# Nanobody substitutions against pimeloyl-ACP methyl ester carboxylesterase

The target is pimeloyl-ACP methyl ester carboxylesterase: MDDLRSVDVGEVRLAYRVAGDPKSPPLILLHGVGSDGSSWNPVVPGLAREWRVYVPDLRGFGRSDWPGRYSFELMATDLLGFLDALGLDRVVLTGHSMGGVVSYLLALDHPDRVSALVLVETPPPLPQRRPEPQRPDGQDGPLGFDWPVRPAIVGQVNRPDPCWWQRLAEITAPTLVVAGGPASPFSQKEIDAMAARLPAGQLVTIAVGHGVHKEAPEEFVSVVRRFLAGVRPG

The starting nanobody, numbered sequentially along its chain, is: QWQLVESGGGLVQAGGSLRLSCTASGFTVSMYSNGWYRQTAGNEREWVAFIQSDGDTNYADSVKGRFTISRDNAKNTVYLQMNSLKPEDTAVYYCAAFDPWDDDFSWGQGTPVTVSS

Predicted starting complex, target first:
Amino acid sequence: MDDLRSVDVGEVRLAYRVAGDPKSPPLILLHGVGSDGSSWNPVVPGLAREWRVYVPDLRGFGRSDWPGRYSFELMATDLLGFLDALGLDRVVLTGHSMGGVVSYLLALDHPDRVSALVLVETPPPLPQRRPEPQRPDGQDGPLGFDWPVRPAIVGQVNRPDPCWWQRLAEITAPTLVVAGGPASPFSQKEIDAMAARLPAGQLVTIAVGHGVHKEAPEEFVSVVRRFLAGVRPG
Amino acid sequence: QWQLVESGGGLVQAGGSLRLSCTASGFTVSMYSNGWYRQTAGNEREWVAFIQSDGDTNYADSVKGRFTISRDNAKNTVYLQMNSLKPEDTAVYYCAAFDPWDDDFSWGQGTPVTVSS
């Protein structure tokens, strides 16, 4: 993977890495709430054989700007700006957990920009009862993320916009939903329901729990490549 | 800081039972998802059982019908009742709690279980 780059996407600057042949079609990897783009490192070489792979840090994470204001919608707006600033017309979006929510929101609001969608252990937009996070007293050492992102994202996970569930049926892009199986802390029944709501949805279970691309990188790459081979226009 | 302390492991004959305990500090077990994993020498940790914050449970195929995960909220403790034990269940058993803010598990130190034939 190449050296760290950055780009202004509107209100923020995003850090990213890129791999693969510049002539290959673009694919974006979006990390979850506990990580940054480096969480994708185990799968980048395999995907980069056929795709130009972009791996940004989302706002509030890693080396991207930490603006202090966070929502799934703001992150999706940043992603749109990322596509525009880099001249990327239509992309494959691959998102883990939080990154999956950002991905399907972009597909809802800007379907012309998304050629296919891969949702890895992504919470469906159904109400949850997660506790409000408490900032530890006397924080020792730097966080890898801006603290306000946690309560903002938890709030939306607990009380998602009800239109999101209804509108999943509007996503016509081919979509692969990758479930982590019964070892996942996320409801596999709800993930199954999300896949069923997507008109072009497919469900695959890689039964290693929540961190699919970290725990089973070779199987993940194989599954994604097989799915994308059926989507590529040739 | 989240901490998990396992207890209740030991030596047991095949067909016997053990109950493992995992006492948590720094968080309330009923608010999160908790599980048990096990590990034999030279192998990766293997998932055994999971209990969601809403109480829903899941089990690995190898333990279904023999093991039961539960929790006692007053004691902030998660249990694994292991019945009809087989020599194949011999492993170090680890308690785990999912931290949604780090998108990863916190682990205990492990408690060894040996099932003799």
């Amino acid at each position: 993977m190449d050296d760290l780059r950055s780009v202004d996407v509107g209100e923020v600057r995003l850090a990213y890495r890129v791999a693969g042949d510049p002539k290959s079609p673009p694919l974006i990897l979006l990390h979850g709430v506990g990580s940054d783009g480096s969480s994708w490192n185990p799968v980048v070489p395999g995907l980069a054989r056929e795709w130009r792979v972009y791996v940004p840090d989302l706002r509030g994470f890693g080396r991207s700007d930490w603006p202090g204001r966070y929502s799934f919608e703001l992150m999706a707006t940043d992603l749109l700006g990322f596509l525009d600033a880099l001249g990327l017309d239509r992309v494959v979006l691959t998102g883990h957990s939080m990154g999956g929510v950002v991905s399907y929101l972009l597909a809802l609001d800007h379907p012309d920009r998304v050629s296919a969608l891969v949702l890895v252990e992504t919470p469906p937009p159904l109400p949850q009862r997660r506790p409000e996070p408490q900032r530890p007293d006397g924080q020792d050492g730097p966080l890898g993320f801006d603290w306000p992102v946690r309560p903002a994202i938890v709030g939306q996970v607990n009380r998602p916009d009800p239109c999101w569930w209804q509108r999943l049926a509007e996503i016509t892009a081919p979509t692969l939903v990758v479930a982590g199986g019964p070892a996942s802390p996320f409801s596999q029944k709800e993930i199954d329901a999300m896949a069923a709501r997507l008109p072009a949805g497919q469900l695959v279970t890689i039964a290693v729990g929540h961190g699919v691309h970290k725990e089973a990188p070779e199987e993940f790459v194989s599954v994604v490549r097989r799915f994308l081979a059926g989507v590529r226009p040739g | 800081q989240w901490q998990l302390v396992e207890s209740g492991g030991g030596l047991v004959q095949a067909g016997g039972s053990l109950r493992l305990s995992c006492t948590a500090s720094g968080f309330t077990v009923s608010m999160y998802s908790n599980g048990w994993y096990r590990q034999t020498a030279g192998n990766e940790r293997e998932w055994v059982a999971f209990i969601q914050s809403d109480g829903d449970t899941n089990y690995a195929d190898s333990v279904k019908g023999r093991f039961t995960i539960s929790r006692d909220n007053a004691k902030n403790t998660v249990y694994l009742q292991m019945n009809s034990l087989k020599p194949e269940d011999t492993a170090v058993y680890y308690c785990a709690a999912f931290d949604p803010w780090d998108d990863d598990f916190s682990w205990g130190q492990g408690t060894p279980v040996t099932v003799s034939s």

All structures here, and all verdicts on whether binding rises, falls or holds, are computed rather than measured.

## Aspartate 102 to arginine

Does changing the binder's aspartate 102 to arginine leave the target bound more firmly? No, less firmly, by prediction, so the starting design remains the reference, the best design so far.

Asp102, in the CDR3 loop, forms a salt bridge with the target's Arg150. The mutant cannot be placed reliably on the target. The likely cause is charge reversal, which replaces an attraction with a repulsion.

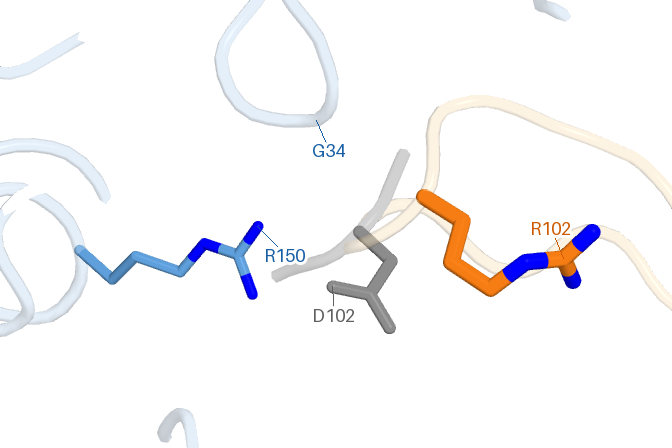
Aspartate 102 to arginine is shown with the old side chain in gray, the new one in orange, and the target's Gly34 and Arg150 in blue. Each close-up shows one of several predicted models, with close polar atoms joined by dashes; only those that persist from model to model count as bonds in the text.

## Phenylalanine 98 to tyrosine

Would the phenylalanine 98 to tyrosine mutant bind better or worse than the reference? Worse, the prediction says, and it is set aside.

The binder's Phe98, in CDR3, rests against the target's Pro185, Phe186 and His210. With tyrosine, no dependable complex emerges. Tyrosine adds only a hydroxyl, which suggests that a polar tip is poorly accommodated among these rings.

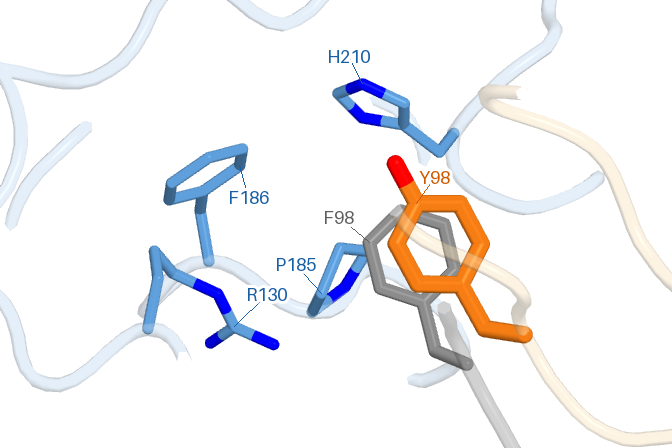
Phenylalanine 98 to tyrosine is shown with the target's Arg130, Pro185, Phe186 and His210.

## Asparagine 58 to valine

Would the asparagine 58 to valine mutant be a stronger or a weaker candidate for binding? Weaker, it seems from the modelling, so asparagine stays.

Asn58, in the binder's CDR2, lies against the target's Pro182, while the mutant's placement is uncertain. A nonpolar residue might seem a natural partner for proline, but valine branches close to the backbone and its side chain cannot form hydrogen bonds. Either difference could matter.

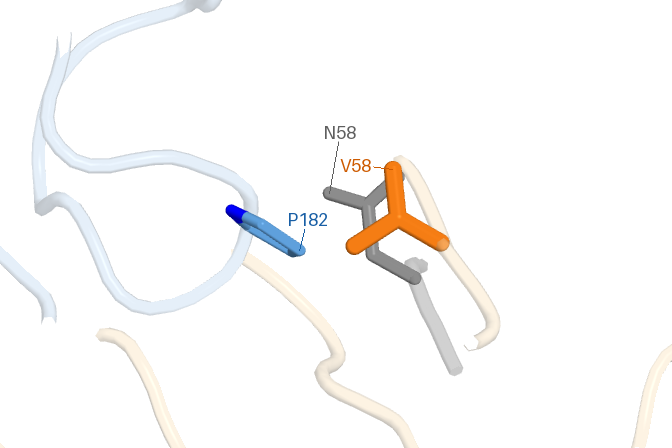
Asparagine 58 to valine is shown beside the target's Pro182.

## Serine 33 to aspartate

Is the target held more firmly after changing serine 33 to aspartate? No, the predicted hold is less firm, and the reference stands.

The binder's Ser33, in CDR1, sits against the target's Pro185. The mutant has no trustworthy docked structure. Plausibly, aspartate must shed water to fit here, and proline offers its charge nothing in return.

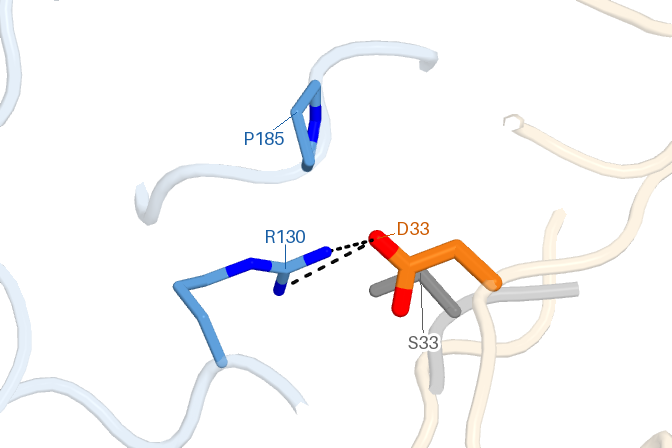
Serine 33 to aspartate is shown with the target's Arg130 and Pro185.

## Serine 33 to tryptophan

Would the serine 33 to tryptophan mutant bind better or worse? It is predicted to bind worse than the reference and is dropped.

The substitution puts the largest side chain where a small one meets the target's Pro185. Crowding is a reasonable guess, though the modelling settles on no arrangement that could confirm it.

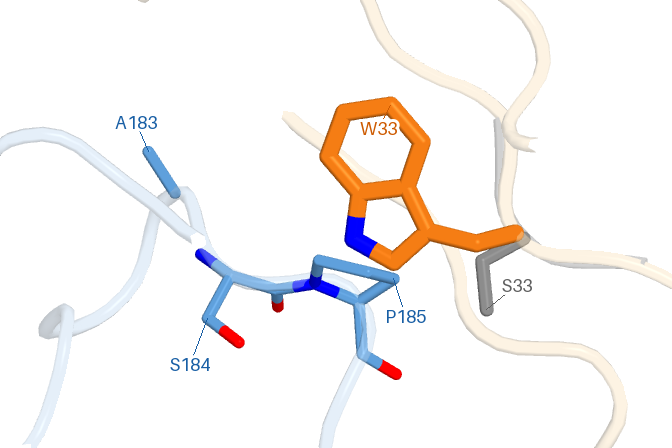
Serine 33 to tryptophan is laid onto the reference's pose, with the target's Ala183, Ser184 and Pro185.

## Phenylalanine 105 to leucine

Does changing phenylalanine 105 to leucine make a stronger or a weaker candidate? Weaker, as computed, so phenylalanine is retained.

Phe105, in the binder's CDR3, only grazes the target's Pro185, yet the mutant yields no convincing complex. So faint a contact does not explain the result. The ring may instead help support the shape of its own loop.

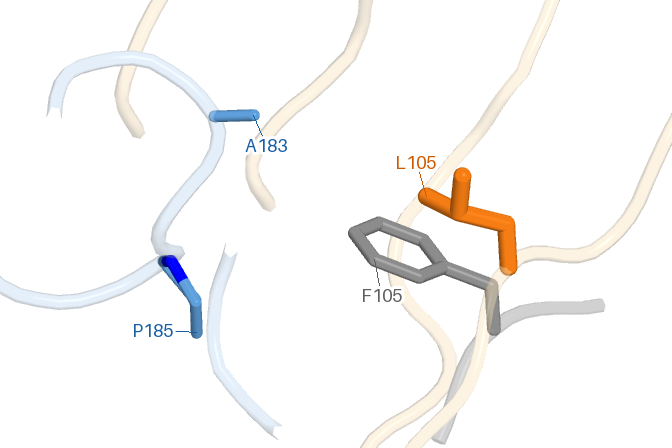
Phenylalanine 105 to leucine is shown with the target's Ala183 and Pro185.

## Glutamine 52 to leucine

Does changing glutamine 52 to leucine leave the target bound more firmly? Yes, far more firmly in the prediction, and this mutant becomes the reference.

The binder's Gln52, in CDR2, hydrogen-bonds to the backbone of the target's Ser184 and touches Pro185. Leucine gives up that bond, keeps the proline contact and reaches the target's Ser187. A hydrogen bond at an interface often just replaces one made with water, so burying a well-fitting nonpolar side chain may be worth more here.

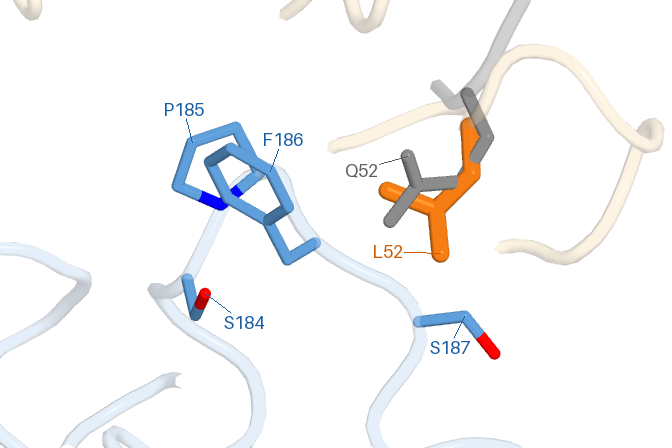
Glutamine 52 to leucine is shown with the target's Ser184, Pro185, Phe186 and Ser187.

## Asparagine 58 to tryptophan

Would the asparagine 58 to tryptophan mutant bind better or worse than this new reference? Far worse, by prediction, and it is not carried forward.

The binder's Asn58 still meets the target's Pro182, whereas the mutant finds no reliable position. Since valine also loses ground, bulk alone is unlikely to be the explanation. The site appears to suit asparagine's compact, polar shape.

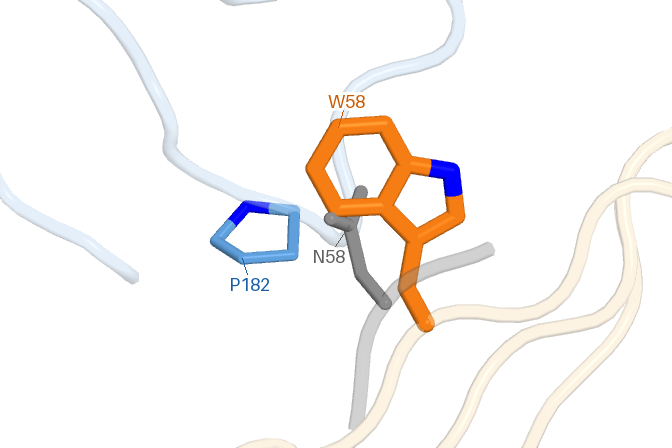
Asparagine 58 to tryptophan is shown beside the target's Pro182.

## Serine 33 to tyrosine

Would the serine 33 to tyrosine mutant be a stronger or a weaker candidate? Much weaker, the modelling suggests, so the reference is unchanged.

In this reference, the binder's Ser33 both touches the target's Pro185 and hydrogen-bonds to its backbone. Tyrosine leaves the complex unresolved. Like tryptophan, it probably needs more room than there is, and its hydroxyl would lie too far out to replace serine's.

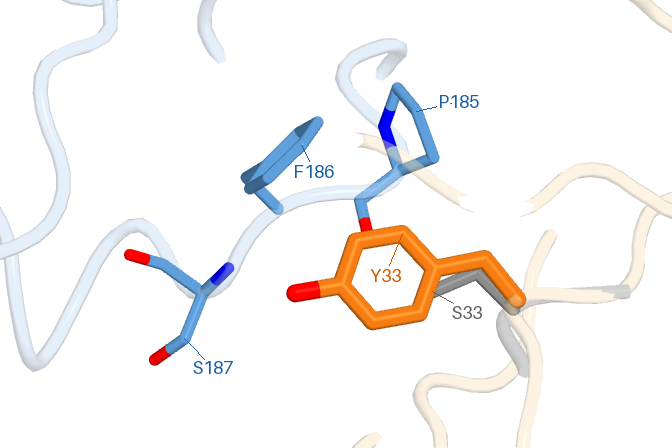
Serine 33 to tyrosine is laid onto the reference's pose, with the target's Pro185, Phe186 and Ser187.

## Serine 33 to isoleucine

Is the target bound more firmly after changing serine 33 to isoleucine? No, about as firmly, according to the prediction, and the reference keeps serine.

Isoleucine stays against the target's Pro185 but loses the hydrogen bond, and the nanobody shifts. Its Trp2 now meets the target's Gln134, its Asp99 meets Arg130, and its Asn58 hydrogen-bonds to the backbone of Pro182. In exchange, its Phe98 leaves the target's Phe186, and its Trp101 loses both contact and a backbone hydrogen bond with Arg150. The gains and losses appear to cancel.

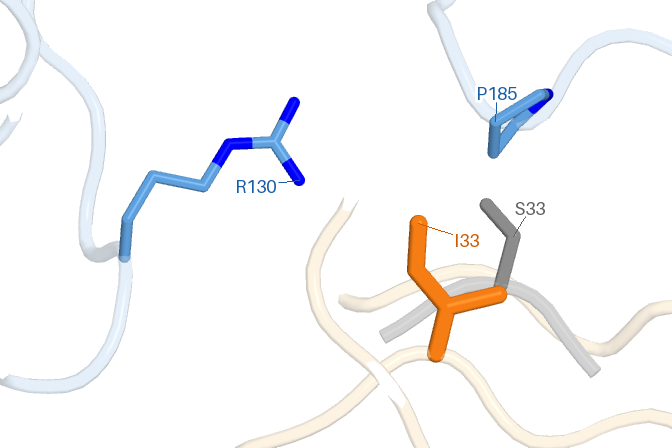
Serine 33 to isoleucine is shown with the target's Arg130 and Pro185.

## Phenylalanine 98 to arginine

Would the phenylalanine 98 to arginine mutant bind better or worse? Its computed binding is far worse than the reference's, and it is discarded.

The substitution removes the ring that nestles among the target's Pro185, Phe186 and His210, and no credible bound arrangement remains. A flexible, charged side chain is probably costly to bury in this largely nonpolar patch.

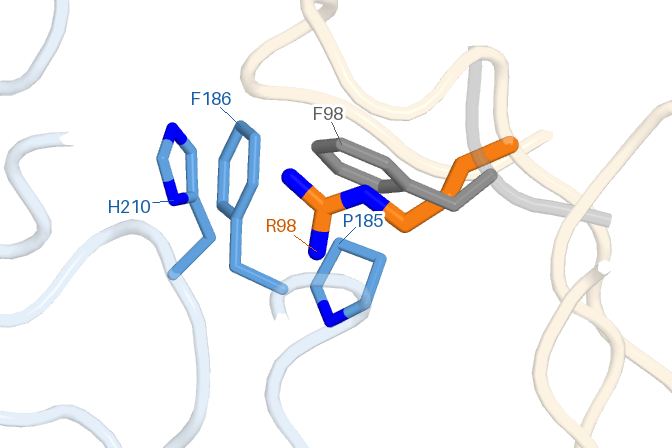
Phenylalanine 98 to arginine is shown with the target's Pro185, Phe186 and His210.

## Proline 100 to tyrosine

Does changing proline 100 to tyrosine make a stronger or a weaker candidate? Stronger, it seems from the prediction, and this mutant, which also carries Leu52, becomes the reference.

Pro100, in the binder's CDR3, only brushes the target's Val33, Arg130 and Phe186. Tyrosine makes fuller contact with the target's Arg130, Pro131 and Phe186, while the binder's Trp101 gives up its contact with Arg130. The larger ring likely fills space that proline leaves open, and aromatic faces generally pair well with arginine and other rings.

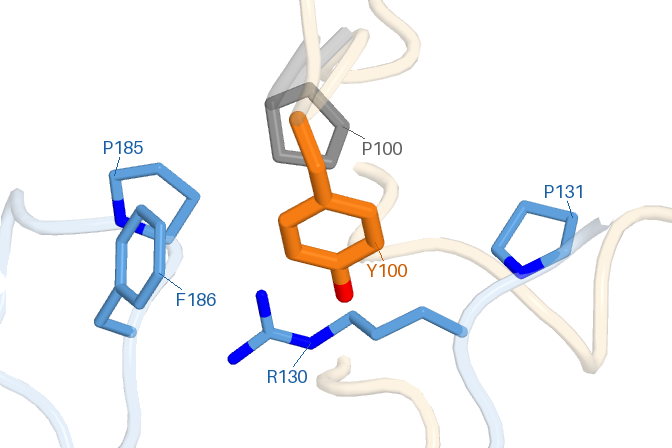
Proline 100 to tyrosine is shown with the target's Arg130, Pro131, Pro185 and Phe186.

## Phenylalanine 98 to tryptophan

Does changing phenylalanine 98 to tryptophan leave the target held more firmly? No, the modelled hold is about the same, so phenylalanine stays.

Tryptophan meets the same target residues, Pro185, Phe186 and His210. Nearby, the binder's Trp101 trades contact with the target's Val33 for Pro131. A larger ring evidently fits, so tyrosine and arginine may suffer more from their polar ends than from size, although they are judged against earlier references.

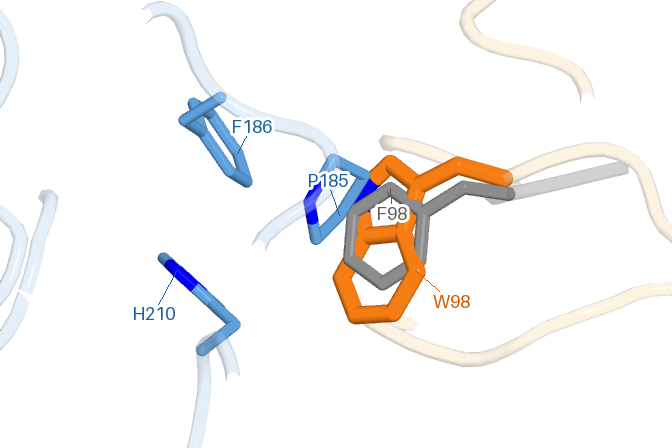
Phenylalanine 98 to tryptophan is shown with the target's Pro185, Phe186 and His210.

## Phenylalanine 50 to isoleucine

Would the phenylalanine 50 to isoleucine mutant bind better or worse? Better, by prediction, and it becomes the reference.

The binder's Phe50, in CDR2, spans the target's Ala183, Ser184 and Pro185, whereas isoleucine touches only Pro185. However, the binder's Asn58 gains a hydrogen bond to the backbone of the target's Pro182, and its Phe105 settles against Pro185. The smaller side chain may let its neighbours fit the target loop more closely.

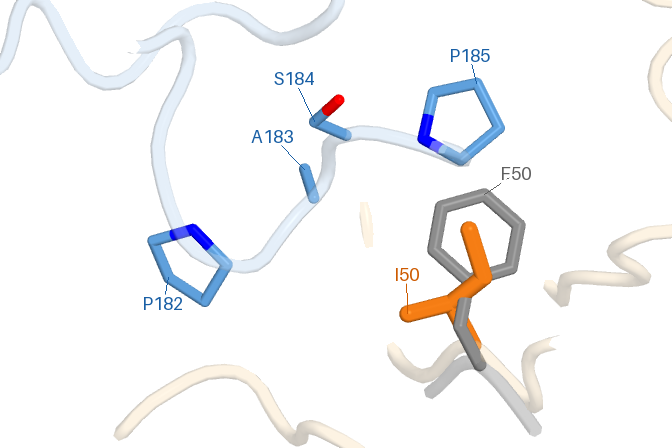
Phenylalanine 50 to isoleucine is shown with the target's Pro182, Ala183, Ser184 and Pro185.

## What does this target want from a binder?

The best design combines glutamine 52 to leucine, proline 100 to tyrosine and phenylalanine 50 to isoleucine. It is predicted to bind far better than the start, and its interface is modelled with confidence.

Its sequence is: QWQLVESGGGLVQAGGSLRLSCTASGFTVSMYSNGWYRQTAGNEREWVAIILSDGDTNYADSVKGRFTISRDNAKNTVYLQMNSLKPEDTAVYYCAAFDYWDDDFSWGQGTPVTVSS

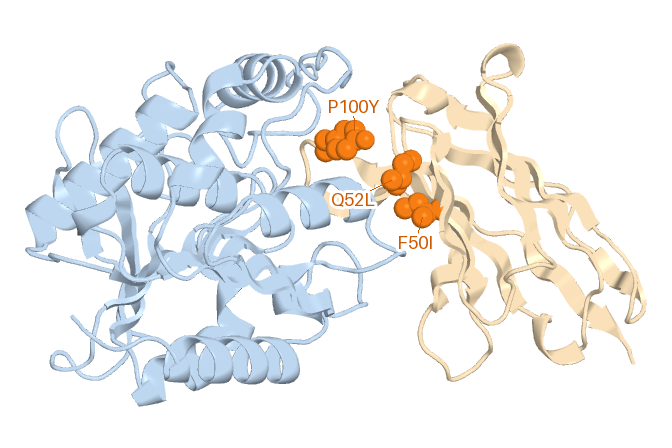
The final complex is shown with the target in pale blue, the binder in pale orange and the substituted side chains as orange spheres.

The predictions favor a close, largely nonpolar fit around the target's Pro185. On the binder, that means aliphatic side chains at 50 and 52, phenylalanine or tryptophan at 98, and phenylalanine at 105. Compact, polar Ser33 and Asn58 hydrogen-bond to the backbone of the same target loop, though isoleucine is tolerated at 33.

They also favor tyrosine at binder position 100, against the target's Arg130 and Phe186, and aspartate at 102, opposite Arg150. Other modelled contacts are untested by substitution, including the binder's Trp47 against the target's Pro182 and Ala183, its Trp101 against Pro133, Arg150 and Val154, its Asp56 salt bridge to Lys189, and its Asp103 hydrogen bond to His210.

In the binder, the predictions argue against aspartate or large rings at 33, valine or tryptophan at 58, tyrosine or arginine at 98, a positive charge at 102, and leucine at 105.